Side-chain requirements of a nanobody directed at a Pseudomonas antitoxin

The target was a Pseudomonas protein containing an antitoxin Xre/MbcA/ParS toxin-binding domain, represented by this sequence: MTLNELLDAARRAPLLQKRPLVCRALGISERTLRRWLNEPSAHLKPAHGERLLRLIAVSAHAELVFGSGAAAERWFTVPAMGLDRQVPLDMIKEPGDYEQLAAFLGRLEYGVYQ

The binder was a nanobody, numbered here sequentially and not by an antibody scheme, which began as: QVQLVESGGGLVQPGGSLRLSCAASRSISSLNSFGWYRQAPGKERESVASHLRGGRTYYADSVKGRFTISRDNAKNTVYLQMNSLKPEDTAVYYCTTFDVERQENSWGQGTQVTVSS

Predicted starting complex, target first:
């Protein structure tokens, strides 16, 4: 997937339209995000590309599970009891945290309460 | 990656009905969740309905009671039955799917629904 494809996918996800939330999830500044949006051929560090892919995937999944962008956003930004009171948005940067987040969201999808 | 093609859109009068279809390029199963989204001109895309892999469905408040999402795994197709249509339902409708095992989503190209006199 190219940077242009990633940015296009990001534009399709309502959570990803809120730049402060994207910056928090990726661990980047708003200046960095603005640079990426203005220069889509720019070279991303591998870690940032992986974080962006995770954010795109989990945002799409959460919106389906919670039924709206607003509900998904609220879930992302509030400590979750089933994730040891971690804020889901802060679980994107590290692969191990993301694995827990993705698994938890899948359990919610099946209706298993955590 | 699943490819999705929407169909069934068109022009309909207020109070009318349409059934949208979303054909998948490969076998769908209980492992895939599906959603219908819509985007009106000048507005942000919004979720309309979801059919989760666990069987749960969700509807936006603005369509609850009028729209029904369903799936037919044998036909690899997801449907959106839209009844009692209003001018406010005018939008391009997109279907999407998410595969939890692959952590991947796919989107269709959309089908236009226009509700007008």
């Amino acid at each position: 997937m190219t940077l242009n494809e990633l940015l296009d996918a990001a534009r399709r996800a309502p959570l990803l339209q809120k730049r402060p939330l994207v910056c928090r999830a990726l661990g980047i500044s708003e200046r960095t995000l603005r640079r990426w949006l203005n220069e889509p051929s720019a070279h991303l560090k591998p870690a940032h590309g992986e974080r962006l892919l995770r954010l795109i995937a989990v945002s799409a999944h959460a919106e389906l599970v919670f039924g709206s962008g607003a509900a998904a956003e609220r879930w992302f930004t509030v400590p979750a009891m089933g994730l040891d009171r971690q804020v889901p948005l802060d679980m994107i940067k590290e692969p191990g945290d993301y694995e827990q987040l993705a698994a938890f969201l899948g359990r919610l999808e099946y209706g298993v309460y955590q | 990656q699943v490819q999705l093609v929407e169909s069934g859109g068109g022009l309909v009068q207020p109070g009318g009905s349409l059934r949208l279809s979303c054909a998948a390029s490969r076998s769908i199963s209980s492992l895939n969740s599906f959603g219908w989204y819509r985007q009106a001109p000048g507005k942000e895309r919004e979720s309309v309905a979801s059919h989760l892999r666990g069987g749960r469905t969700y509807y936006a408040d603005s369509v609850k009671g009028r729209f029904t999402i369903s799936r037919d795994n044998a036909k690899n197709t997801v449907y959106l039955q839209m009844n009692s249509l209003k001018p406010e339902d005018t939008a391009v409708y997109y279907c999407t799917t998410f595969d939890v095992e692959r952590q991947e989503n796919s989107w269709g190209q959309g089908t236009q629904v226009t509700v007008s006199s």

The site on the target was mostly helical, comprising R12 to P14, a stretch from A57 to G69, and another from Y98 to Y110. All structures and effects on binding described here came from computation, not experiment.

In the starting nanobody, framework residues Y37 and R45 met target E63, while S33 in CDR1 and L52 and R53 in CDR2 gathered around target E109. CDR3 lay against target A57, A60 and H61 and reached Y98. Each design was made from the best one so far, termed the parent sequence, and all substitutions were in the nanobody.

The first design, S50T/Y58T, altered CDR2, where S50 donated a hydrogen bond to the backbone of target L64 and Y58 rested on target G67. It was predicted to bind better and became the parent sequence. T50 packed against L64 without the hydrogen bond, T58 only grazed G67, and binder R56 gained a hydrogen bond to the backbone of target L108. CDR2 may have settled differently, but neither substitution could be credited alone.

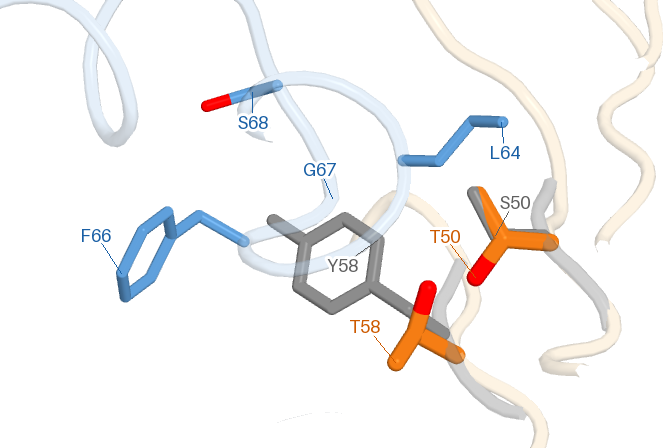
S50T/Y58T near target L64 and G67, with old side chains in gray, new ones in orange and target residues in blue. Only one of the repeated predictions is pictured each time, with dashes for its possible hydrogen bonds; the discussion ignores those that don't recur across predictions.

G54I/V100H changed two lightly engaged residues: G54 in CDR2, beside target E109 and Y110, and V100 in CDR3, beside target H61 and E109. The predicted effect was strongly negative, and no reliable complex emerged. Both replacements added bulk, so crowding at either position was a possible cause.

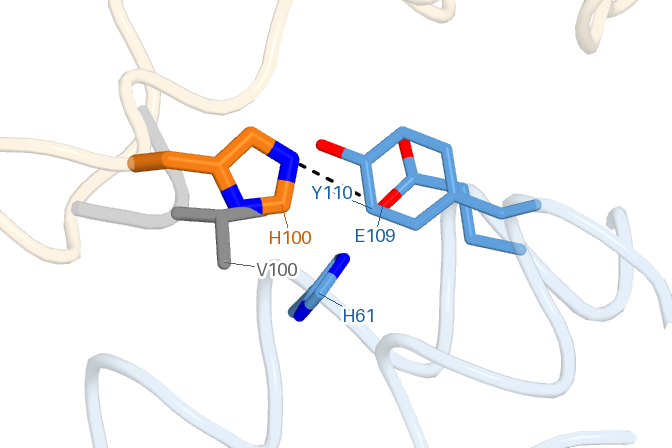
V100H with target H61, E109 and Y110.

In R53S/Q103D, the CDR2 arginine being replaced lay against target E109 and Y110, forming a salt bridge with the first and a hydrogen bond with the second. Q103 in CDR3 was hydrogen-bonded to target Y98. By the model, this design was far less likely to bind, and its placement was uncertain. Serine could not supply the charge that complemented E109, and aspartate may have been too short to reach Y98.

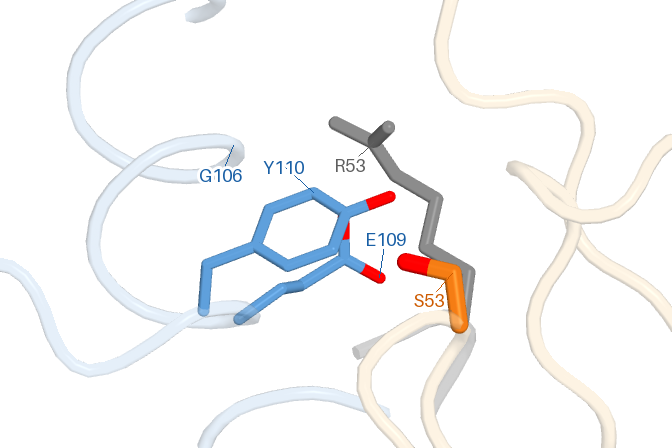
R53S overlaid on the parent pose, with target G106, E109 and Y110.

F98Y/N105M addressed the part of CDR3 where F98 covered target A57 and H61 and N105 touched target A60. It was far inferior by the score and gave no dependable binding geometry. An alanine-rich surface offers few partners for a tyrosine hydroxyl, although the longer methionine could equally have been responsible.

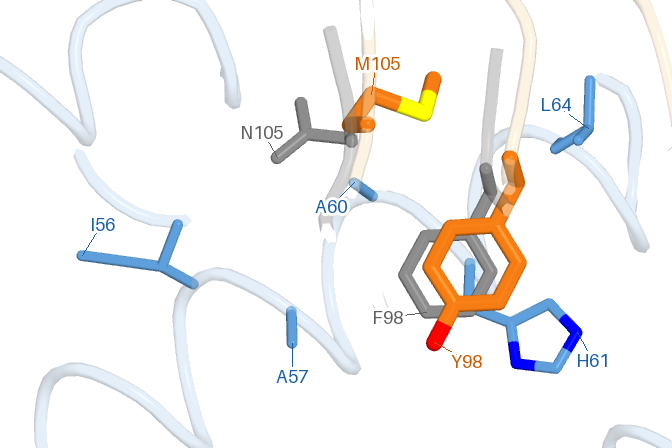
F98Y/N105M with target A57, A60 and H61.

The single substitution V100P replaced the CDR3 valine that brushed target H61 and E109. Binding was predicted to be much worse, and the nanobody could not be placed with confidence. Since little direct contact was at stake, the likelier explanation lay in the loop itself: proline restricts the backbone and removes an amide hydrogen.

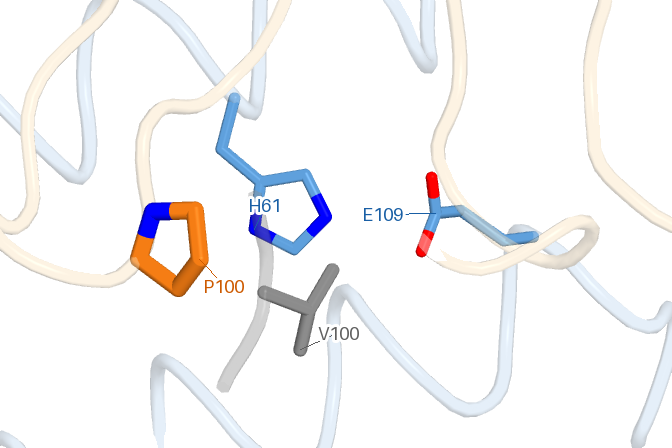
V100P overlaid on the parent pose, with target H61 and E109.

R53T/N105S put small hydroxyl residues in place of the arginine on target E109 and Y110 and the asparagine on target A60. The predicted effect was large and negative, leaving no trustworthy contacts to inspect. Loss of the salt bridge was a plausible cause shared with R53S, though a second substitution accompanied it both times.

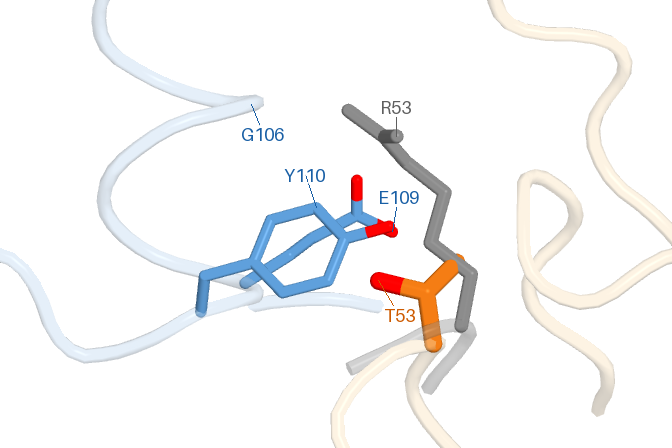
R53T superimposed on the parent pose, beside target G106, E109 and Y110.

S33N/F98T combined a change to the CDR1 serine, which hydrogen-bonded to target E109, with removal of the ring over target A57 and H61. The design was predicted to bind much worse and had no well-defined pose. Threonine probably covered less of the helix than phenylalanine had, and asparagine may have misplaced the hydrogen-bond donor for E109.

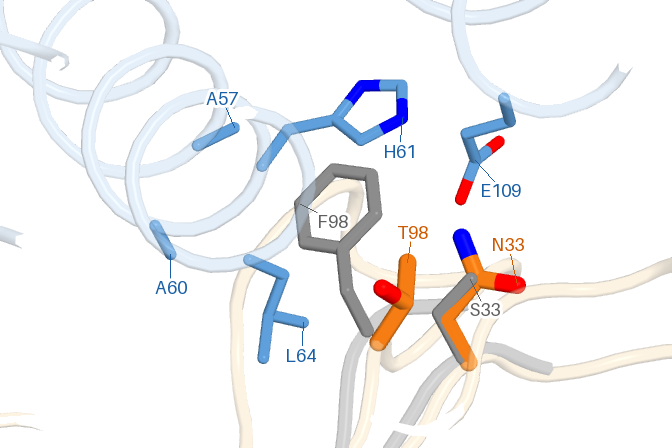
S33N/F98T overlaid on the parent pose, with target A57, H61 and E109.

F34L/T50S involved two neighbours of target L64: F34 in CDR1 scarcely reached it, whereas T50 packed against it. This design was superior by the score and was adopted as the parent sequence. L34 remained marginal, but the restored S50 both touched L64 and hydrogen-bonded to its backbone. Binder S47 also exchanged its hydrogen bond to the backbone of target G67 for one to E63. The recovered bond at position 50 may have helped, as may an indirect effect of leucine on the nanobody's own packing.

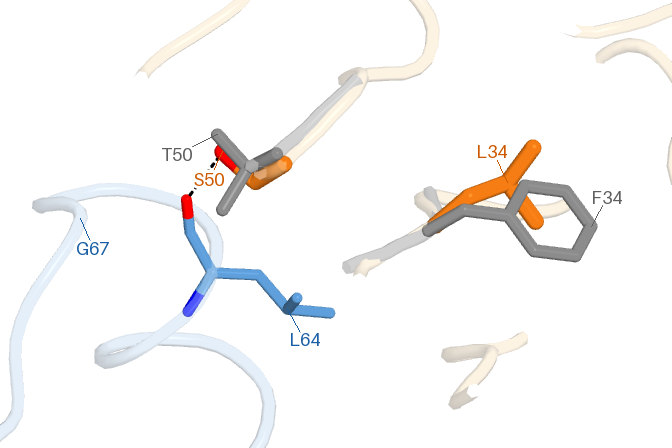
F34L/T50S with target L64 and G67.

R56S/T58M modified CDR2, where R56 now leaned on target G111 and T58 skimmed target L64, V65 and G67. The model judged it much less likely to bind and found no convincing arrangement. Serine may have lost the contact with G111, or methionine may have fitted poorly at position 58.

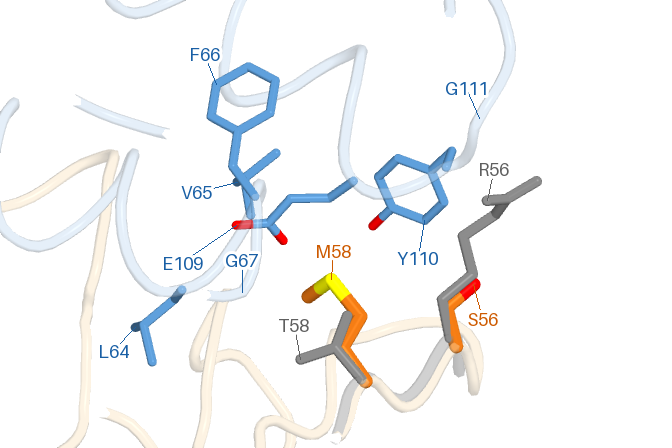
R56S/T58M overlaid on the parent pose, with target L64, V65, G67 and G111.

T58V exchanged a hydroxyl for a methyl group on the threonine lying loosely against target L64, V65 and G67. The predicted effect was about neutral, and T58 was retained. Valine made the same faint contacts and another with target F66, suggesting that the hydroxyl contributed little and that a similar shape sufficed.

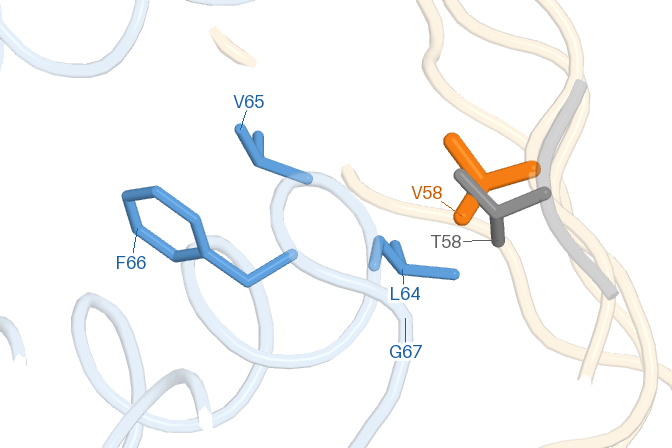
T58V with target L64, V65, F66 and G67.

R53K/R56K replaced both CDR2 arginines with lysine. R53 now hydrogen-bonded to the backbone of target G106 as well as engaging E109 and Y110, while R56 lay on target G111. The design was markedly inferior by the score, with no reliable pose. Positive charge alone thus appeared insufficient. At one or both positions, the flat guanidinium group and its several hydrogen-bond donors probably mattered.

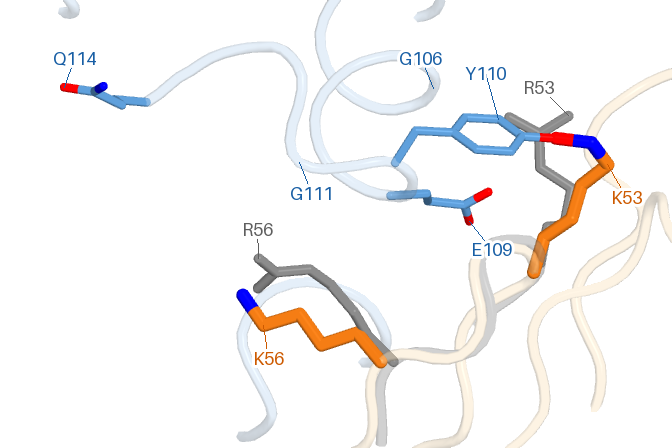
R53K/R56K with target G106, E109, Y110 and G111.

S50N/F98I altered the serine bonded to the backbone of target L64 and the phenylalanine on target A57 and H61. It was predicted to bind far worse, and its interface remained unresolved. Asparagine may have been too large so close to the target backbone, and branched isoleucine could not reproduce a flat aromatic face.

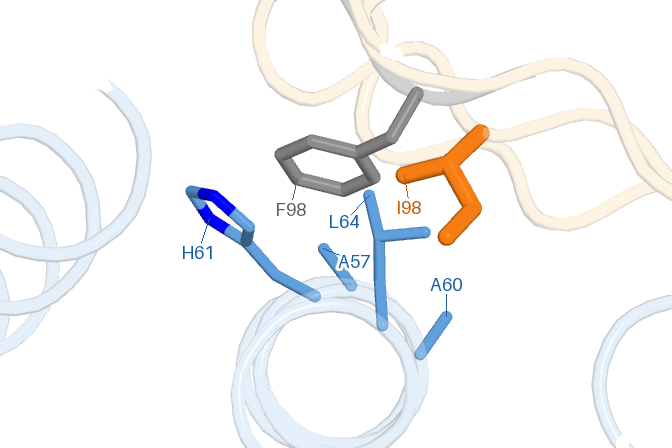
F98I with target A57, A60, H61 and L64.

In L34M/F98H, methionine replaced the leucine at the fringe of target L64, and histidine replaced the phenylalanine on target A57 and H61. The predicted effect was strongly negative. Yet M34 remained peripheral, and H98 kept both packing partners while adding a hydrogen bond to H61. The contacts did not explain the result, although partly burying a more polar ring may have cost more than the new bond returned.

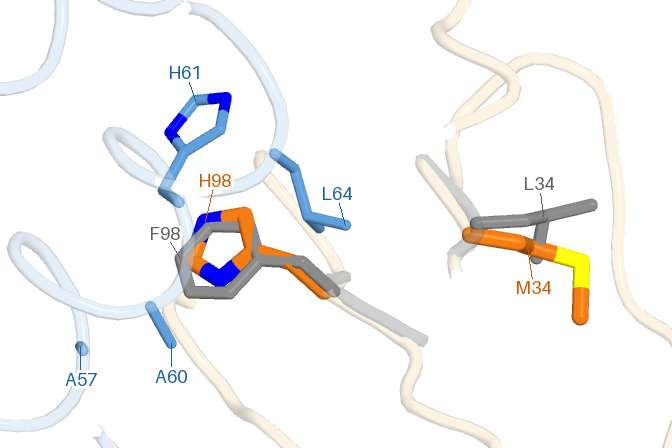
L34M/F98H with target A57, H61 and L64.

R56Q/T96I changed the arginine on target G111 and a CDR3 threonine that only just reached target L64. By the model, it was less likely to bind. Q56 made only glancing contacts with target L108, E109 and G111, as did I96 with target A60 and L64. Packing on G111 seemed to have been lost without compensation, though an effect of isoleucine could not be excluded.

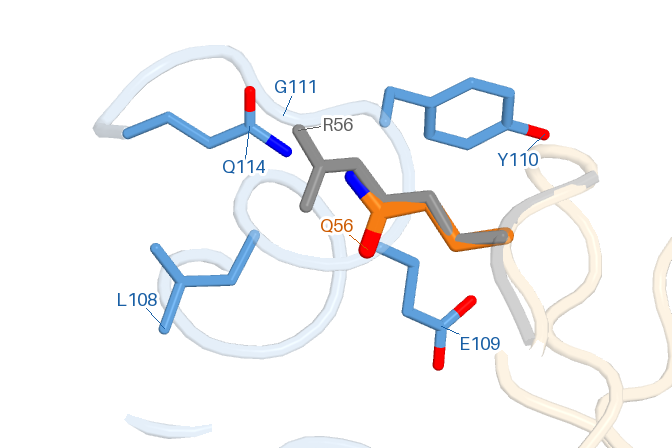
R56Q with target L108, E109 and G111.

S50N was then made alone, at the serine that touched target L64 and hydrogen-bonded to its backbone. It was far inferior by the score and yielded no credible complex. This position had accommodated serine and threonine, so it probably suited a short hydroxyl side chain better than an amide. The result also meant that the outcome of S50N/F98I could not be attributed to isoleucine.

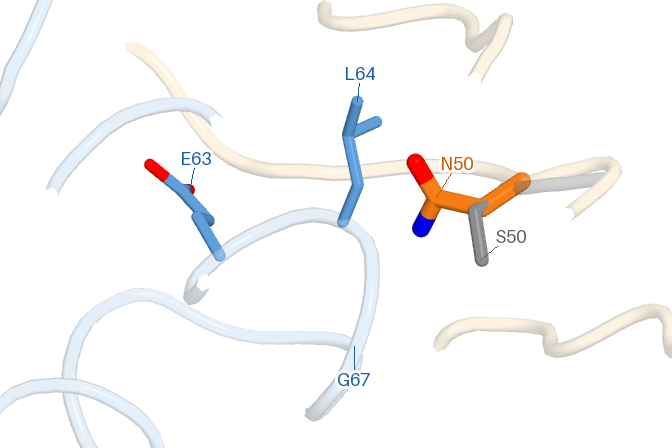
S50N overlaid on the parent pose, with target E63, L64 and G67.

Q103L placed leucine at the CDR3 position that hydrogen-bonded to target Y98. The design was much less likely to bind, by the model, and its orientation was uncertain. Leucine has roughly the bulk of glutamine but no polar side-chain atoms, which pointed to the amide and its bond to Y98 as the useful feature.

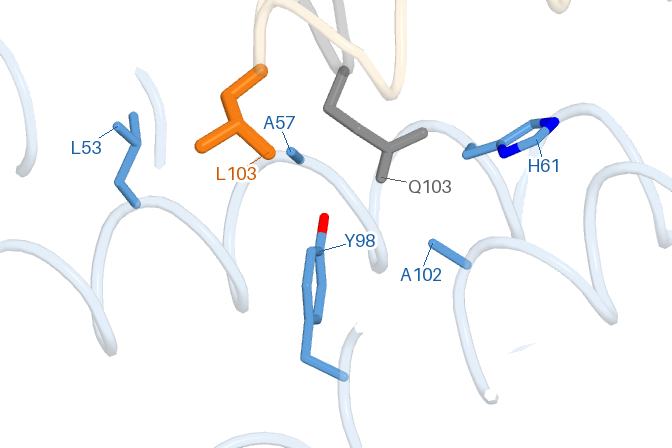
Q103L with target H61, Y98 and A102.

S33T added a methyl group to the CDR1 serine that hydrogen-bonded to target E109. It was predicted to bind better and became the parent sequence. T33 preserved the hydrogen bond and also packed against target L64 and E109, while binder L52 ceased to pack on L64. The gain probably came from filling a small space without giving up the hydroxyl.

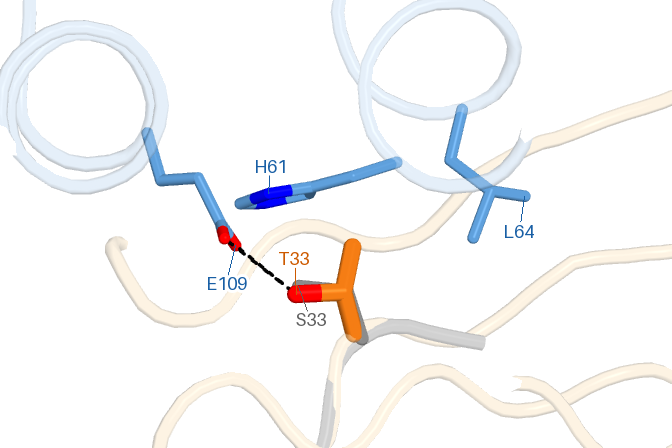
S33T with target H61, L64 and E109.

T33P/G54P introduced prolines at the threonine contacting target L64 and E109 and at the glycine bordering target E109 and Y110. The predicted effect was heavily negative. The nanobody adopted a different pose, in which P33 lay against target L108 and P54 had no consistent partner. Loss of the hydroxyl, or backbone strain in either loop, could have displaced it.

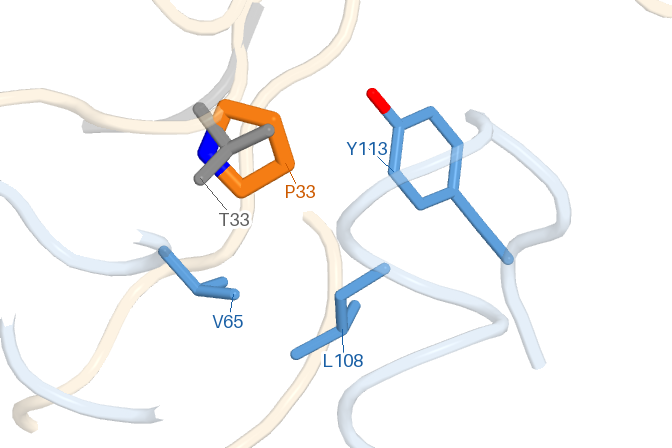
T33P with target V65, L108 and Y113, the parent binder being overlaid on the new pose.

G54D/F98M replaced the glycine near target E109 and Y110 and the phenylalanine that now spanned target A57, A60 and H61. Binding was predicted to be far worse, and no pose could be assigned with confidence. Aspartate may have been repelled by E109 or, like the other replacements for G54, may have fitted poorly where glycine did. Flexible methionine may also have been a poor substitute for the ring.

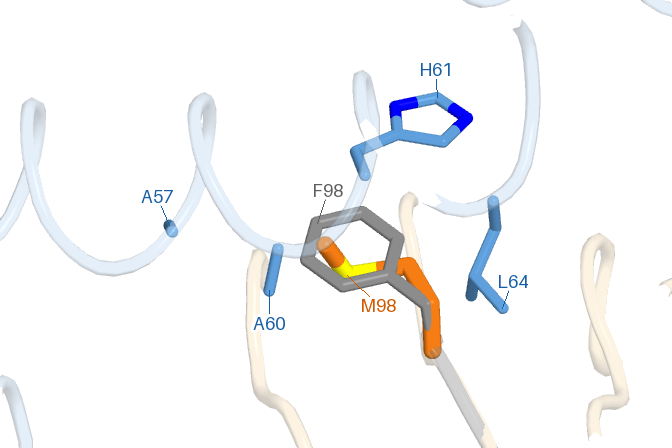
F98M overlaid on the parent pose, with target A57, A60 and H61.

The best design overall was the one produced by S33T, which differed from the start by S33T/F34L/Y58T. It had a confidently modelled interface and was predicted to bind far better than the starting nanobody. Its sequence was: QVQLVESGGGLVQPGGSLRLSCAASRSISSLNTLGWYRQAPGKERESVASHLRGGRTTYADSVKGRFTISRDNAKNTVYLQMNSLKPEDTAVYYCTTFDVERQENSWGQGTQVTVSS

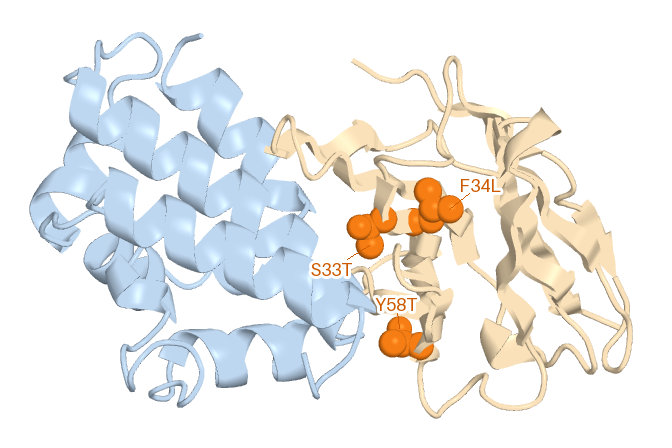
The final complex, with the target in pale blue, the binder in pale orange and the S33T/F34L/Y58T side chains as orange spheres.

Taken together, the predictions favored a binder that held target L64 and E109 with short hydroxyl side chains: threonine at position 33, which combined a hydrogen bond with packing, and serine at 50, which reached the target backbone. They also favored glutamine at 103, opposite target Y98. Single substitutions informed all three preferences. Arginine at 53, against target G106, E109 and Y110, arginine at 56, and phenylalanine at 98, over target A57, A60 and H61, appeared preferable too, but were only changed in paired substitutions. Position 58 accepted threonine or valine, and leucine at 34 was carried forward without being isolated. Binder Y37, R45 and S47 around target E63, L52 on target V65 and E109, N105 on target A60, and W107 on target R12 added further contacts whose individual value was not tested.

The predictions disfavored asparagine at 50, leucine at 103 and proline in place of V100, which rested on target H61. Designs that replaced G54, exchanged both CDR2 arginines for lysine or altered F98 also fared poorly. What the model rewarded on this surface was modest adjustment of shape that kept the polar contacts to target E109 and Y98 in place.